User: Which surface of this acyl carrier protein from Cystobacterineae does the nanobody cover?
Target: MNRDALKKTVLDALSTVAPELAPSTLRPDEPLREQLDIDSFDFLQCIVEVDRVLGVSIPEEDYGRLATLDGFVDYLARRLAAPGTQSSLPTQESGR
Starting nanobody: QVQLQESGGGLVQAGGSLRLSCAASGSISSGDLMGWYRQAPGKEREFVAAIVSPPITAYADSVKGRFTISRDNAKNTVYLQMNSLKPEDTAVYYCAVRVRVSGLTTYWGQGTQVTVSS

This is the structural model for those sequences.
Amino acid sequence: MNRDALKKTVLDALSTVAPELAPSTLRPDEPLREQLDIDSFDFLQCIVEVDRVLGVSIPEEDYGRLATLDGFVDYLARRLAAPGTQSSLPTQESGR
Amino acid sequence: QVQLQESGGGLVQAGGSLRLSCAASGSISSGDLMGWYRQAPGKEREFVAAIVSPPITAYADSVKGRFTISRDNAKNTVYLQMNSLKPEDTAVYYCAVRVRVSGLTTYWGQGTQVTVSS
Repeated sequence: MNRDALKKTVLDALSTVAPELAPSTLRPDEPLREQLDIDSFDFLQCIVEVDRVLGVSIPEEDYGRLATLDGFVDYLARRLAAPGTQSSLPTQESGR
Repeated sequence: QVQLQESGGGLVQAGGSLRLSCAASGSISSGDLMGWYRQAPGKEREFVAAIVSPPITAYADSVKGRFTISRDNAKNTVYLQMNSLKPEDTAVYYCAVRVRVSGLTTYWGQGTQVTVSS
């Protein structure tokens, strides 16, 4: 999955808790909490939405890596590129 | 409509434990976010903990390692196990549930008092 698709997924998740979000006004390298006035409950809602869409369950120890839009996207790119999370399509079917 | 009923608050000595419960009635799914906030006299309401299912949890830094949030989906109930209580944990504790209807809606309980004496 390319970075533009991951960015859209994160922006869509943020829009559920910050419906006034205009993506062009969001500075990707600055803290999301300062730009969107969202609390920890709202932030966890975003993590729930990302897990639902991408199947990436983010543990609390990693939340610090999600402070900016760029950080969030970079984190998801690394999680989806890790061994065992890449697409294995098509696989040879051995045995029937 | 969702209605929330908190219980388990009370007076406890510092170092003690309490377990808060919040039973939700109405249309709640296992994917809906449930959690706790608290408000001490003269202070703003602050986040304490939230859960959907492990590992999707969050805690305020002030309670990490002492409080544990858990959930029983069969009973639509969220719990907050509070250990090693401190006087600064004294507050009214509010249950919160966020459900998706046509957008996100947050429901709040009436609150339960927790008082930690030194």

Model: It covers the target helix running from S40 to R52, which mixes hydrophobic and charged side chains, along with neighbouring T16, D39, E60 and Y63. Numbering is sequential along each chain rather than antibody-style, and every change is in the nanobody. All structures and outcomes here are predictions, with each change judged by its computed effect on the interface and nothing measured.

User: What does A50L+R100K do? A50 in CDR2 rests against target F41, and R100 in CDR3 forms a salt bridge with target E49.

Model: The variant is predicted to bind far worse than the start, and no reliable pose emerges. Lysine keeps the positive charge, so leucine crowding F41 is a plausible cause, but the two effects cannot be separated.

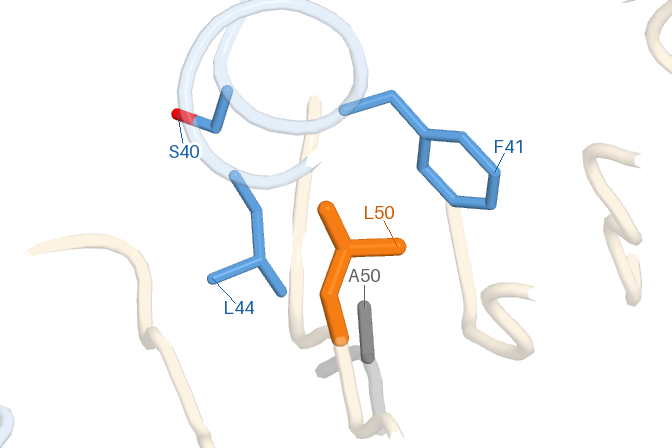
A50L near target S40, F41 and L44, with the old side chain gray, the new one orange and target residues blue. Throughout, dashed lines are the polar contacts of just the one model drawn; the text counts only contacts that most of the models share.

User: And P55V+A58G, both in CDR2? P55 grazes the target from I58 to E60 and at Y63, while A58 brushes L44, E60 and Y63.

Model: The modelled interface improves, making this the running best. V55 lies against target S57 and P59. Binder I56 moves from target L44 to I47, and framework F47 reaches L44. Losing a rigid proline and a methyl group may let CDR2 settle more closely.

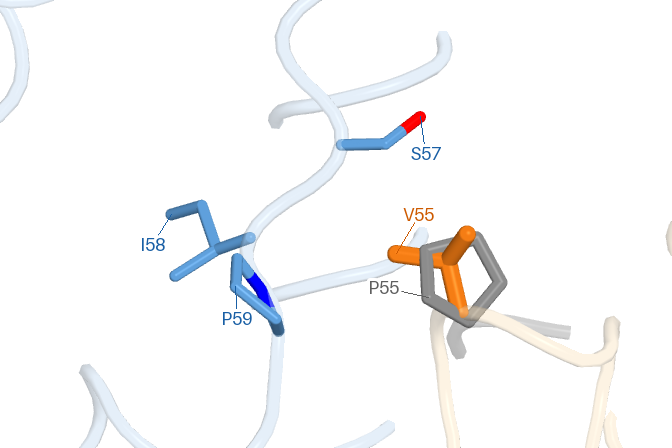
P55V beside target S57, I58 and P59.

User: What about L33Y+R98T? L33 in CDR1 touches target F41, L44 and Q45. R98 in CDR3 lies along F41 and Q45 and pairs with D42.

Model: The predicted effect is strongly negative, leaving no trustworthy pose. Tyrosine may be too bulky against the helix, and threonine cannot supply the salt bridge.

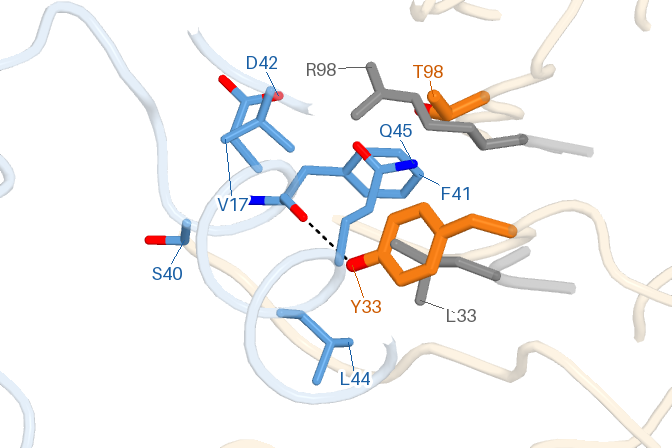
L33Y+R98T with target F41, D42, L44 and Q45.

User: T57W+A96W? The backbone of T57 in CDR2 hydrogen-bonds to target Y63, and A96 in CDR3 touches F41.

Model: By the model, binding is much less likely, and the nanobody cannot be placed with confidence. Either large ring could obstruct the fit, particularly where a small alanine meets F41.

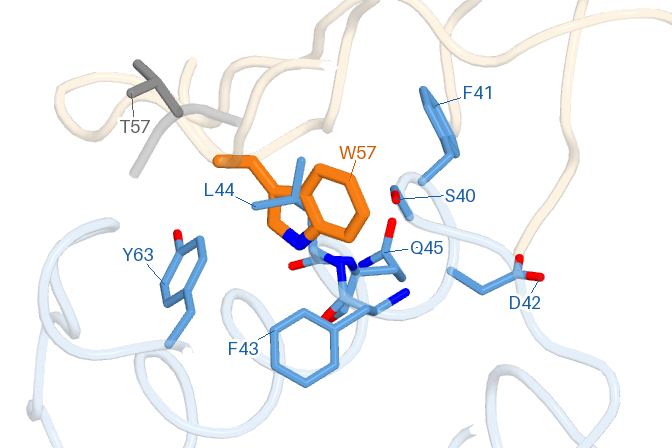
T57W, overlaid on the earlier design's pose, near target F41, L44 and Y63.

User: How does V55T compare, given valine's contact with target S57 and P59?

Model: It is predicted to bind worse. Threonine only skims target S57 and I58, binder F47 loses L44, and binder I56 loses I47. The two side chains have similar shapes, so exchanging a methyl for a hydroxyl probably weakens a nonpolar contact that steadies the loop.

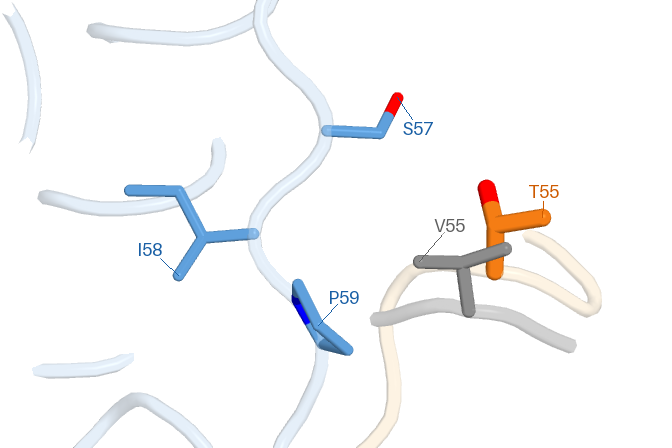
V55T beside target S57, I58 and P59.

User: What happens with G31F+A50P? G31 in CDR1 is just within reach of target V48, and A50 meets F41.

Model: The modelled interface deteriorates sharply, with no dependable pose. Proline could distort the strand facing F41, or phenylalanine could restrict a turn that glycine allows.

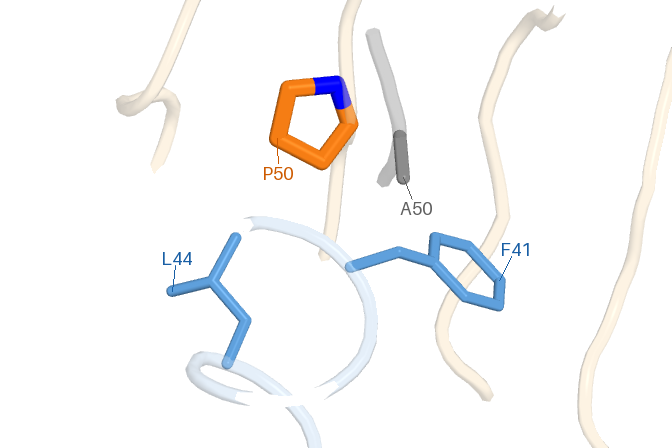
A50P near target F41 and L44.

User: And G35M+Y59K? G35 in CDR1 lightly touches target F41, and the backbone of Y59 in CDR2 hydrogen-bonds to E60.

Model: This variant is predicted to bind much worse. M35 presses on F41, but binder A96 loses that ring and framework Y37 loses its hydrogen bond to target D39. K59 hardly reaches E60 despite the opposite charge. Methionine may be taking space that F41 needs, though the lysine could contribute.

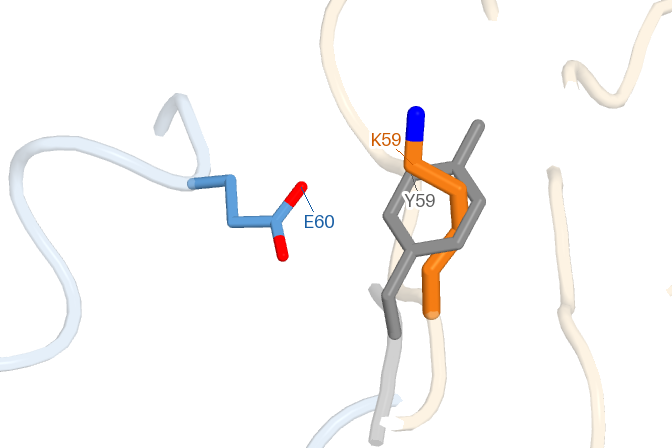
Y59K beside target E60.

User: What of G58S+R98G? G58 skims target L44 and E60, while R98 has its contacts with F41, Q45 and D42.

Model: The predicted effect is negative. S58 gains contact with L44 and a hydrogen bond to E60, but G98 gives up the salt bridge and most of the packing, and binder L104 leaves target T16. Those losses probably outweigh the gains, unless serine is itself a burden.

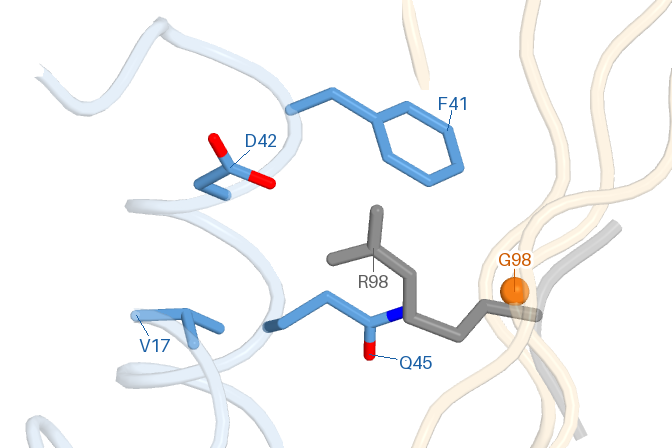
R98G with target V17, F41, D42 and Q45.

User: V52A shortens a CDR2 side chain that sits against target V48. What follows?

Model: Binding becomes more likely, by the model, and V52A joins the running best. Alanine has little contact with V48, but binder I56 now lies against it. The smaller residue seems to make room for a neighbour to cover the same hydrophobic spot.

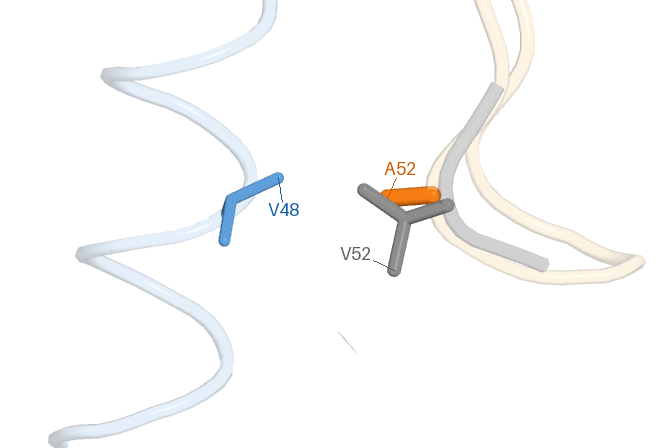
V52A beside target V48.

User: How about L33R+L104S? L33 contacts target F41, L44 and Q45, and L104 in CDR3 contacts T16 and Q45.

Model: Predicted binding falls steeply, and no convincing pose remains. Burying a charge beside F41 and L44 is likely to be costly, and serine also removes nonpolar surface.

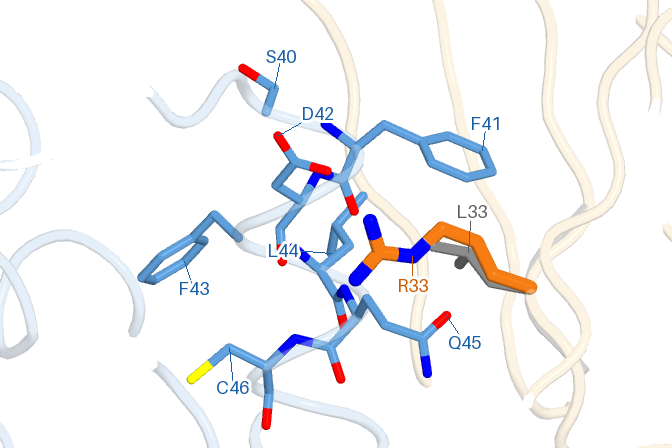
L33R, overlaid on the earlier design's pose, near target F41, L44 and Q45.

User: A50W+R100A? A50 touches target F41, while R100 pairs with E49 but also sits near the target's positively charged R52.

Model: The variant is far less likely to bind, by the model, and its placement is uncertain. Alanine removes the salt bridge along with any repulsion, and tryptophan probably overfills the space beside F41.

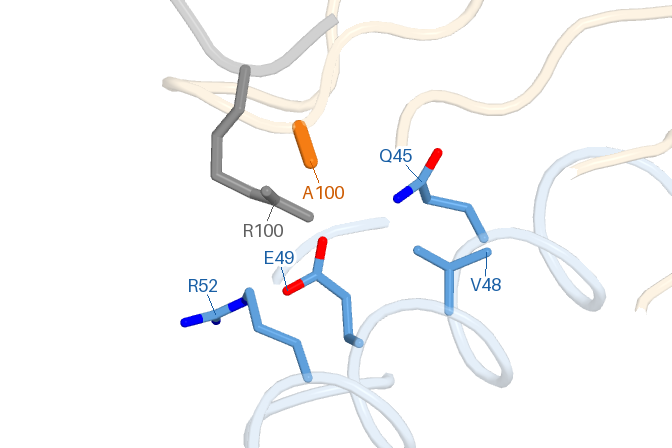
R100A, overlaid on the earlier design's pose, near target Q45, V48, E49 and R52.

User: What does L33F+A96S do? Both original residues touch target F41, and L33 also reaches L44 and Q45.

Model: The modelled interface deteriorates badly, with no credible pose. Phenylalanine is hydrophobic but may be the wrong shape, while serine puts a hydroxyl beside a nonpolar ring. Either could be responsible.

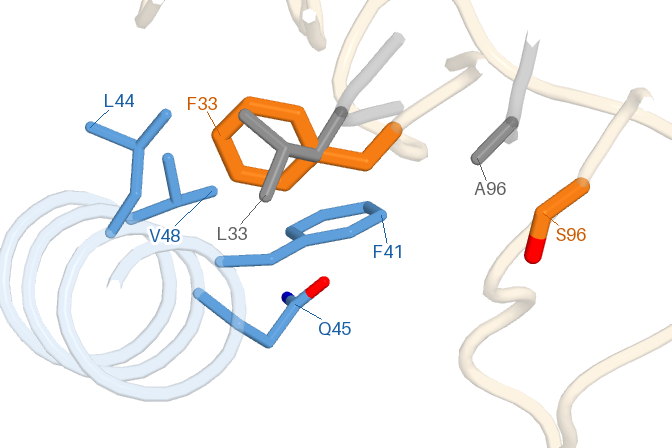
L33F+A96S with target F41, L44, Q45 and V48.

User: And V55R+V101G? V55 lies on target S57 and P59, whereas V101 in CDR3 has no lasting target contact.

Model: Predicted binding is about the same, so the running best stays. R55 only brushes target S57 and I58, and G101 makes no stable contact. Valine is evidently not essential at 55. Arginine may suit this acidic target better than threonine does, or G101 may offset a loss.

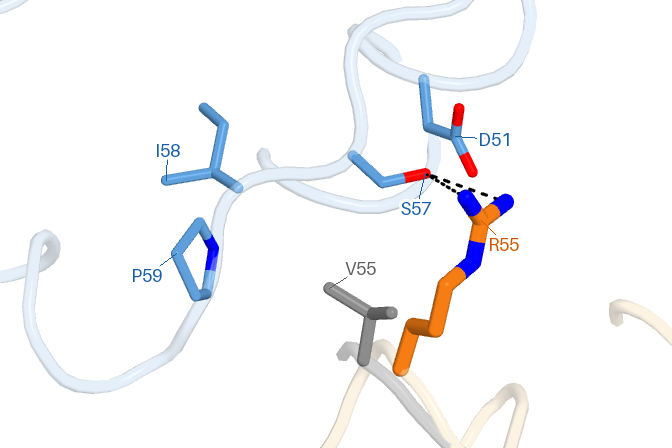
V55R near target D51, S57, I58 and P59.

User: What about M34A+L104Q? M34 in CDR1 grazes target F41, and L104 rests on T16 and Q45.

Model: The modelled interface is essentially level, and neither change is kept. Q104 hydrogen-bonds to target Q45 and E49, while A34 still grazes F41. Binder L33 gains target V48, and R100 lies against target R52. Polar bonds can apparently stand in for leucine's packing at this edge.

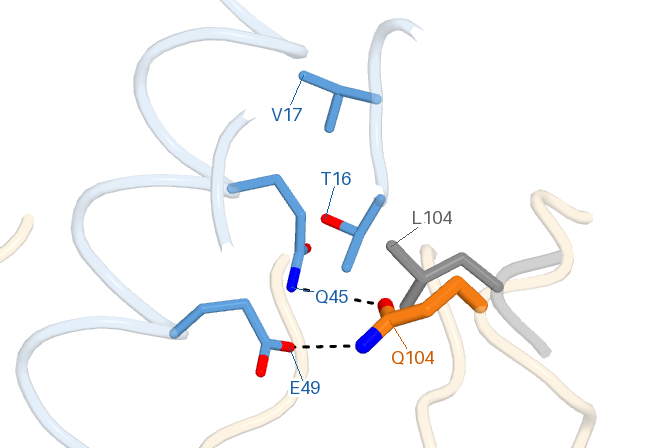
L104Q with target T16, V17, Q45 and E49.

User: V55P+G58A restores the starting residues, replacing valine on target S57 and P59 and glycine near L44 and E60. What is the result?

Model: It is predicted to bind worse. Proline keeps the S57 and P59 contacts, but binder A58 and I56 now touch target L44, and binder F47 loses it. That suggests the methyl at 58 interferes with a preferred arrangement, although proline may share the blame.

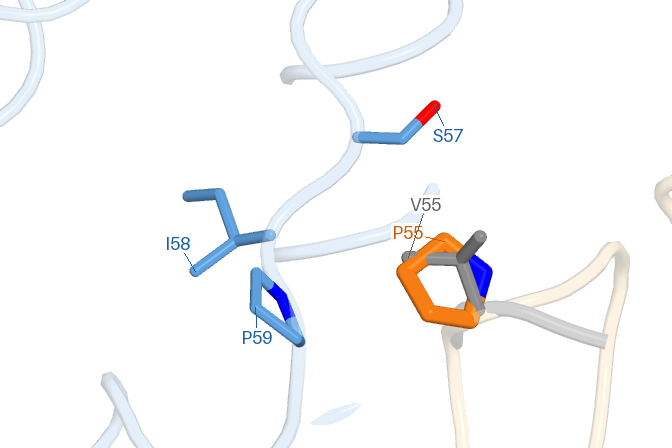
V55P beside target S57, I58 and P59.

User: And S53T+V101G, in CDR2 and CDR3? Neither original residue consistently touches the target.

Model: The predicted effect is positive, and both changes enter the running best. Neither new residue holds a contact, though binder R100 now lies against target R52. The contacts do not really explain the gain, which may come from altered loop shape.

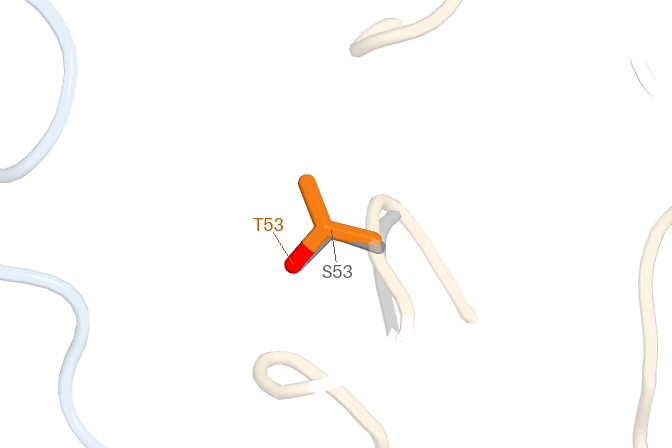
S53T, with no target residue near enough to be drawn.

User: What does R98F do to the arginine's packing on target F41 and Q45 and its salt bridge to D42?

Model: The modelled interface deteriorates. Phenylalanine preserves the packing, and binder L33 and R100 add close contact with target V48 and E49, respectively, but the salt bridge is gone. This lone change suggests that position 98 needs charge as well as bulk.

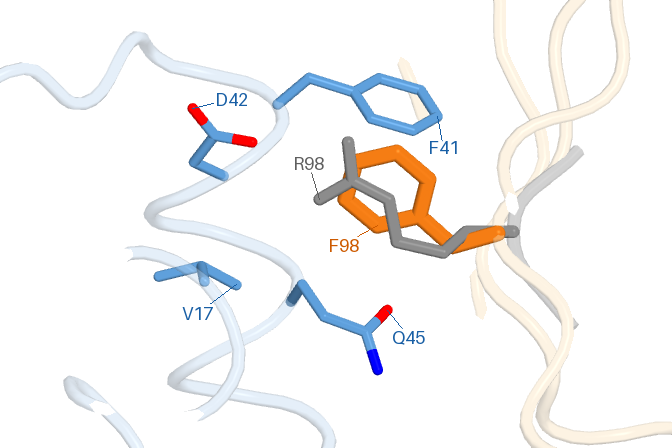
R98F with target V17, F41, D42 and Q45.

User: How does L33I+M34I fare? L33 sits on target F41, L44 and Q45, and M34 is at the fringe of F41.

Model: By the model, it is much less likely to bind. I33 keeps leucine's partners and adds V48, I34 stays marginal, and binder R98 hydrogen-bonds to Q45. However, binder F47 loses L44, and L104 slips from target T16 and Q45 to V17. Side chains that branch next to the backbone may shift the whole fit.

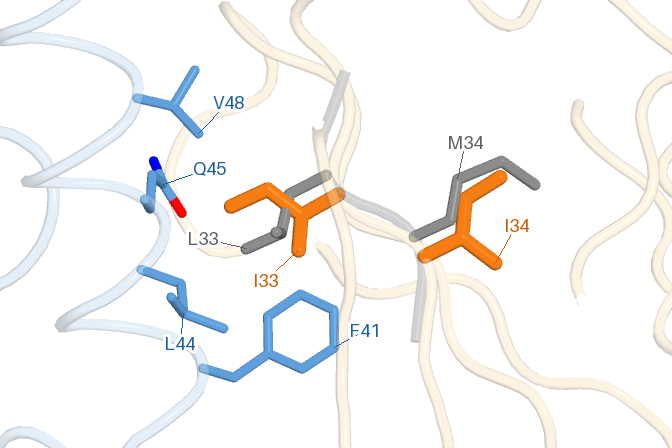
L33I+M34I with target F41, L44, Q45 and V48.

User: And G58I, where glycine makes only faint contact with target L44 and E60?

Model: The predicted effect is negative. Isoleucine reaches target S40, L44 and Y63, binder I56 regains L44, and R98 hydrogen-bonds to Q45. Yet binder F47 loses L44, A96 loses F41, and L104 trades T16 for V17. The added bulk probably wedges the nanobody out of its preferred position.

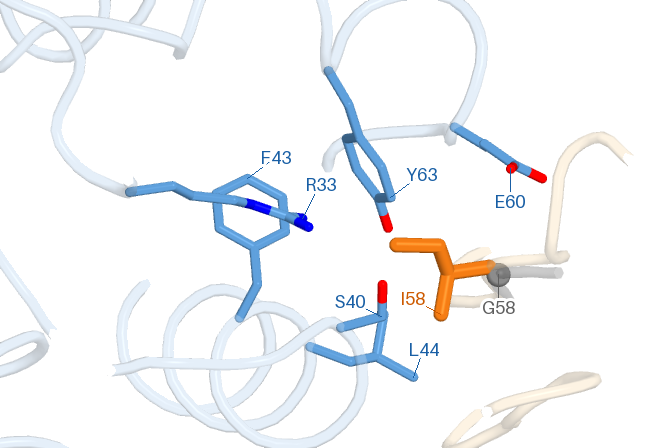
G58I near target S40, L44, E60 and Y63.

User: Which design is best overall, and what does this target want from a binder?

Model: The best carries V52A+S53T+P55V+A58G+V101G. It is predicted to bind far better than the start, with a confidently modelled interface.
Final nanobody: QVQLQESGGGLVQAGGSLRLSCAASGSISSGDLMGWYRQAPGKEREFVAAIATPVITGYADSVKGRFTISRDNAKNTVYLQMNSLKPEDTAVYYCAVRVRGSGLTTYWGQGTQVTVSS

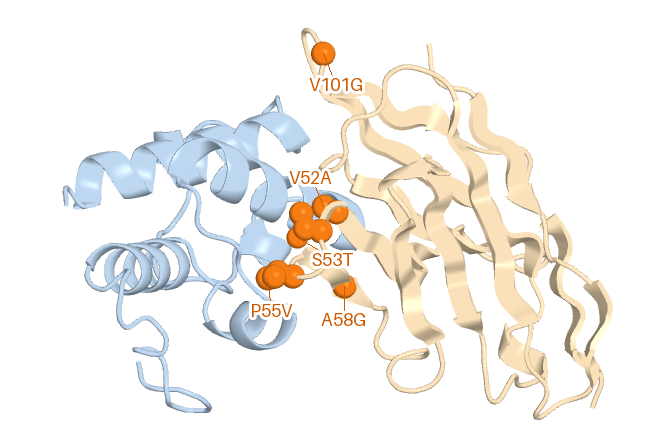
The final complex, with the target pale blue, the binder pale orange and side chains that differ from the start as orange spheres.

The predictions favor a snug pocket for target F41, built from binder L33, Y37, F47, A50, A96 and R98. They favor leucine at 33 and small residues at 35, 50 and 96, although that evidence comes from paired changes.

Around the pocket, the modelled design meets target charges with binder R98 to D42, R100 to E49, K64 to E60 and D32 to R52, with R98 the best supported. Binder Y37 hydrogen-bonds to target D39, and the backbones of T57 and Y59 bond to Y63 and E60.

In CDR2, the predictions favor alanine at 52 and glycine at 58, with binder I56 covering target I47 and V48 and binder F47 reaching L44. Position 55 prefers valine to threonine, while 104 appears to accept leucine or glutamine. They argue against crowding F41, adding bulk at 58 or removing the charge at 98, even when the replacement makes new contacts.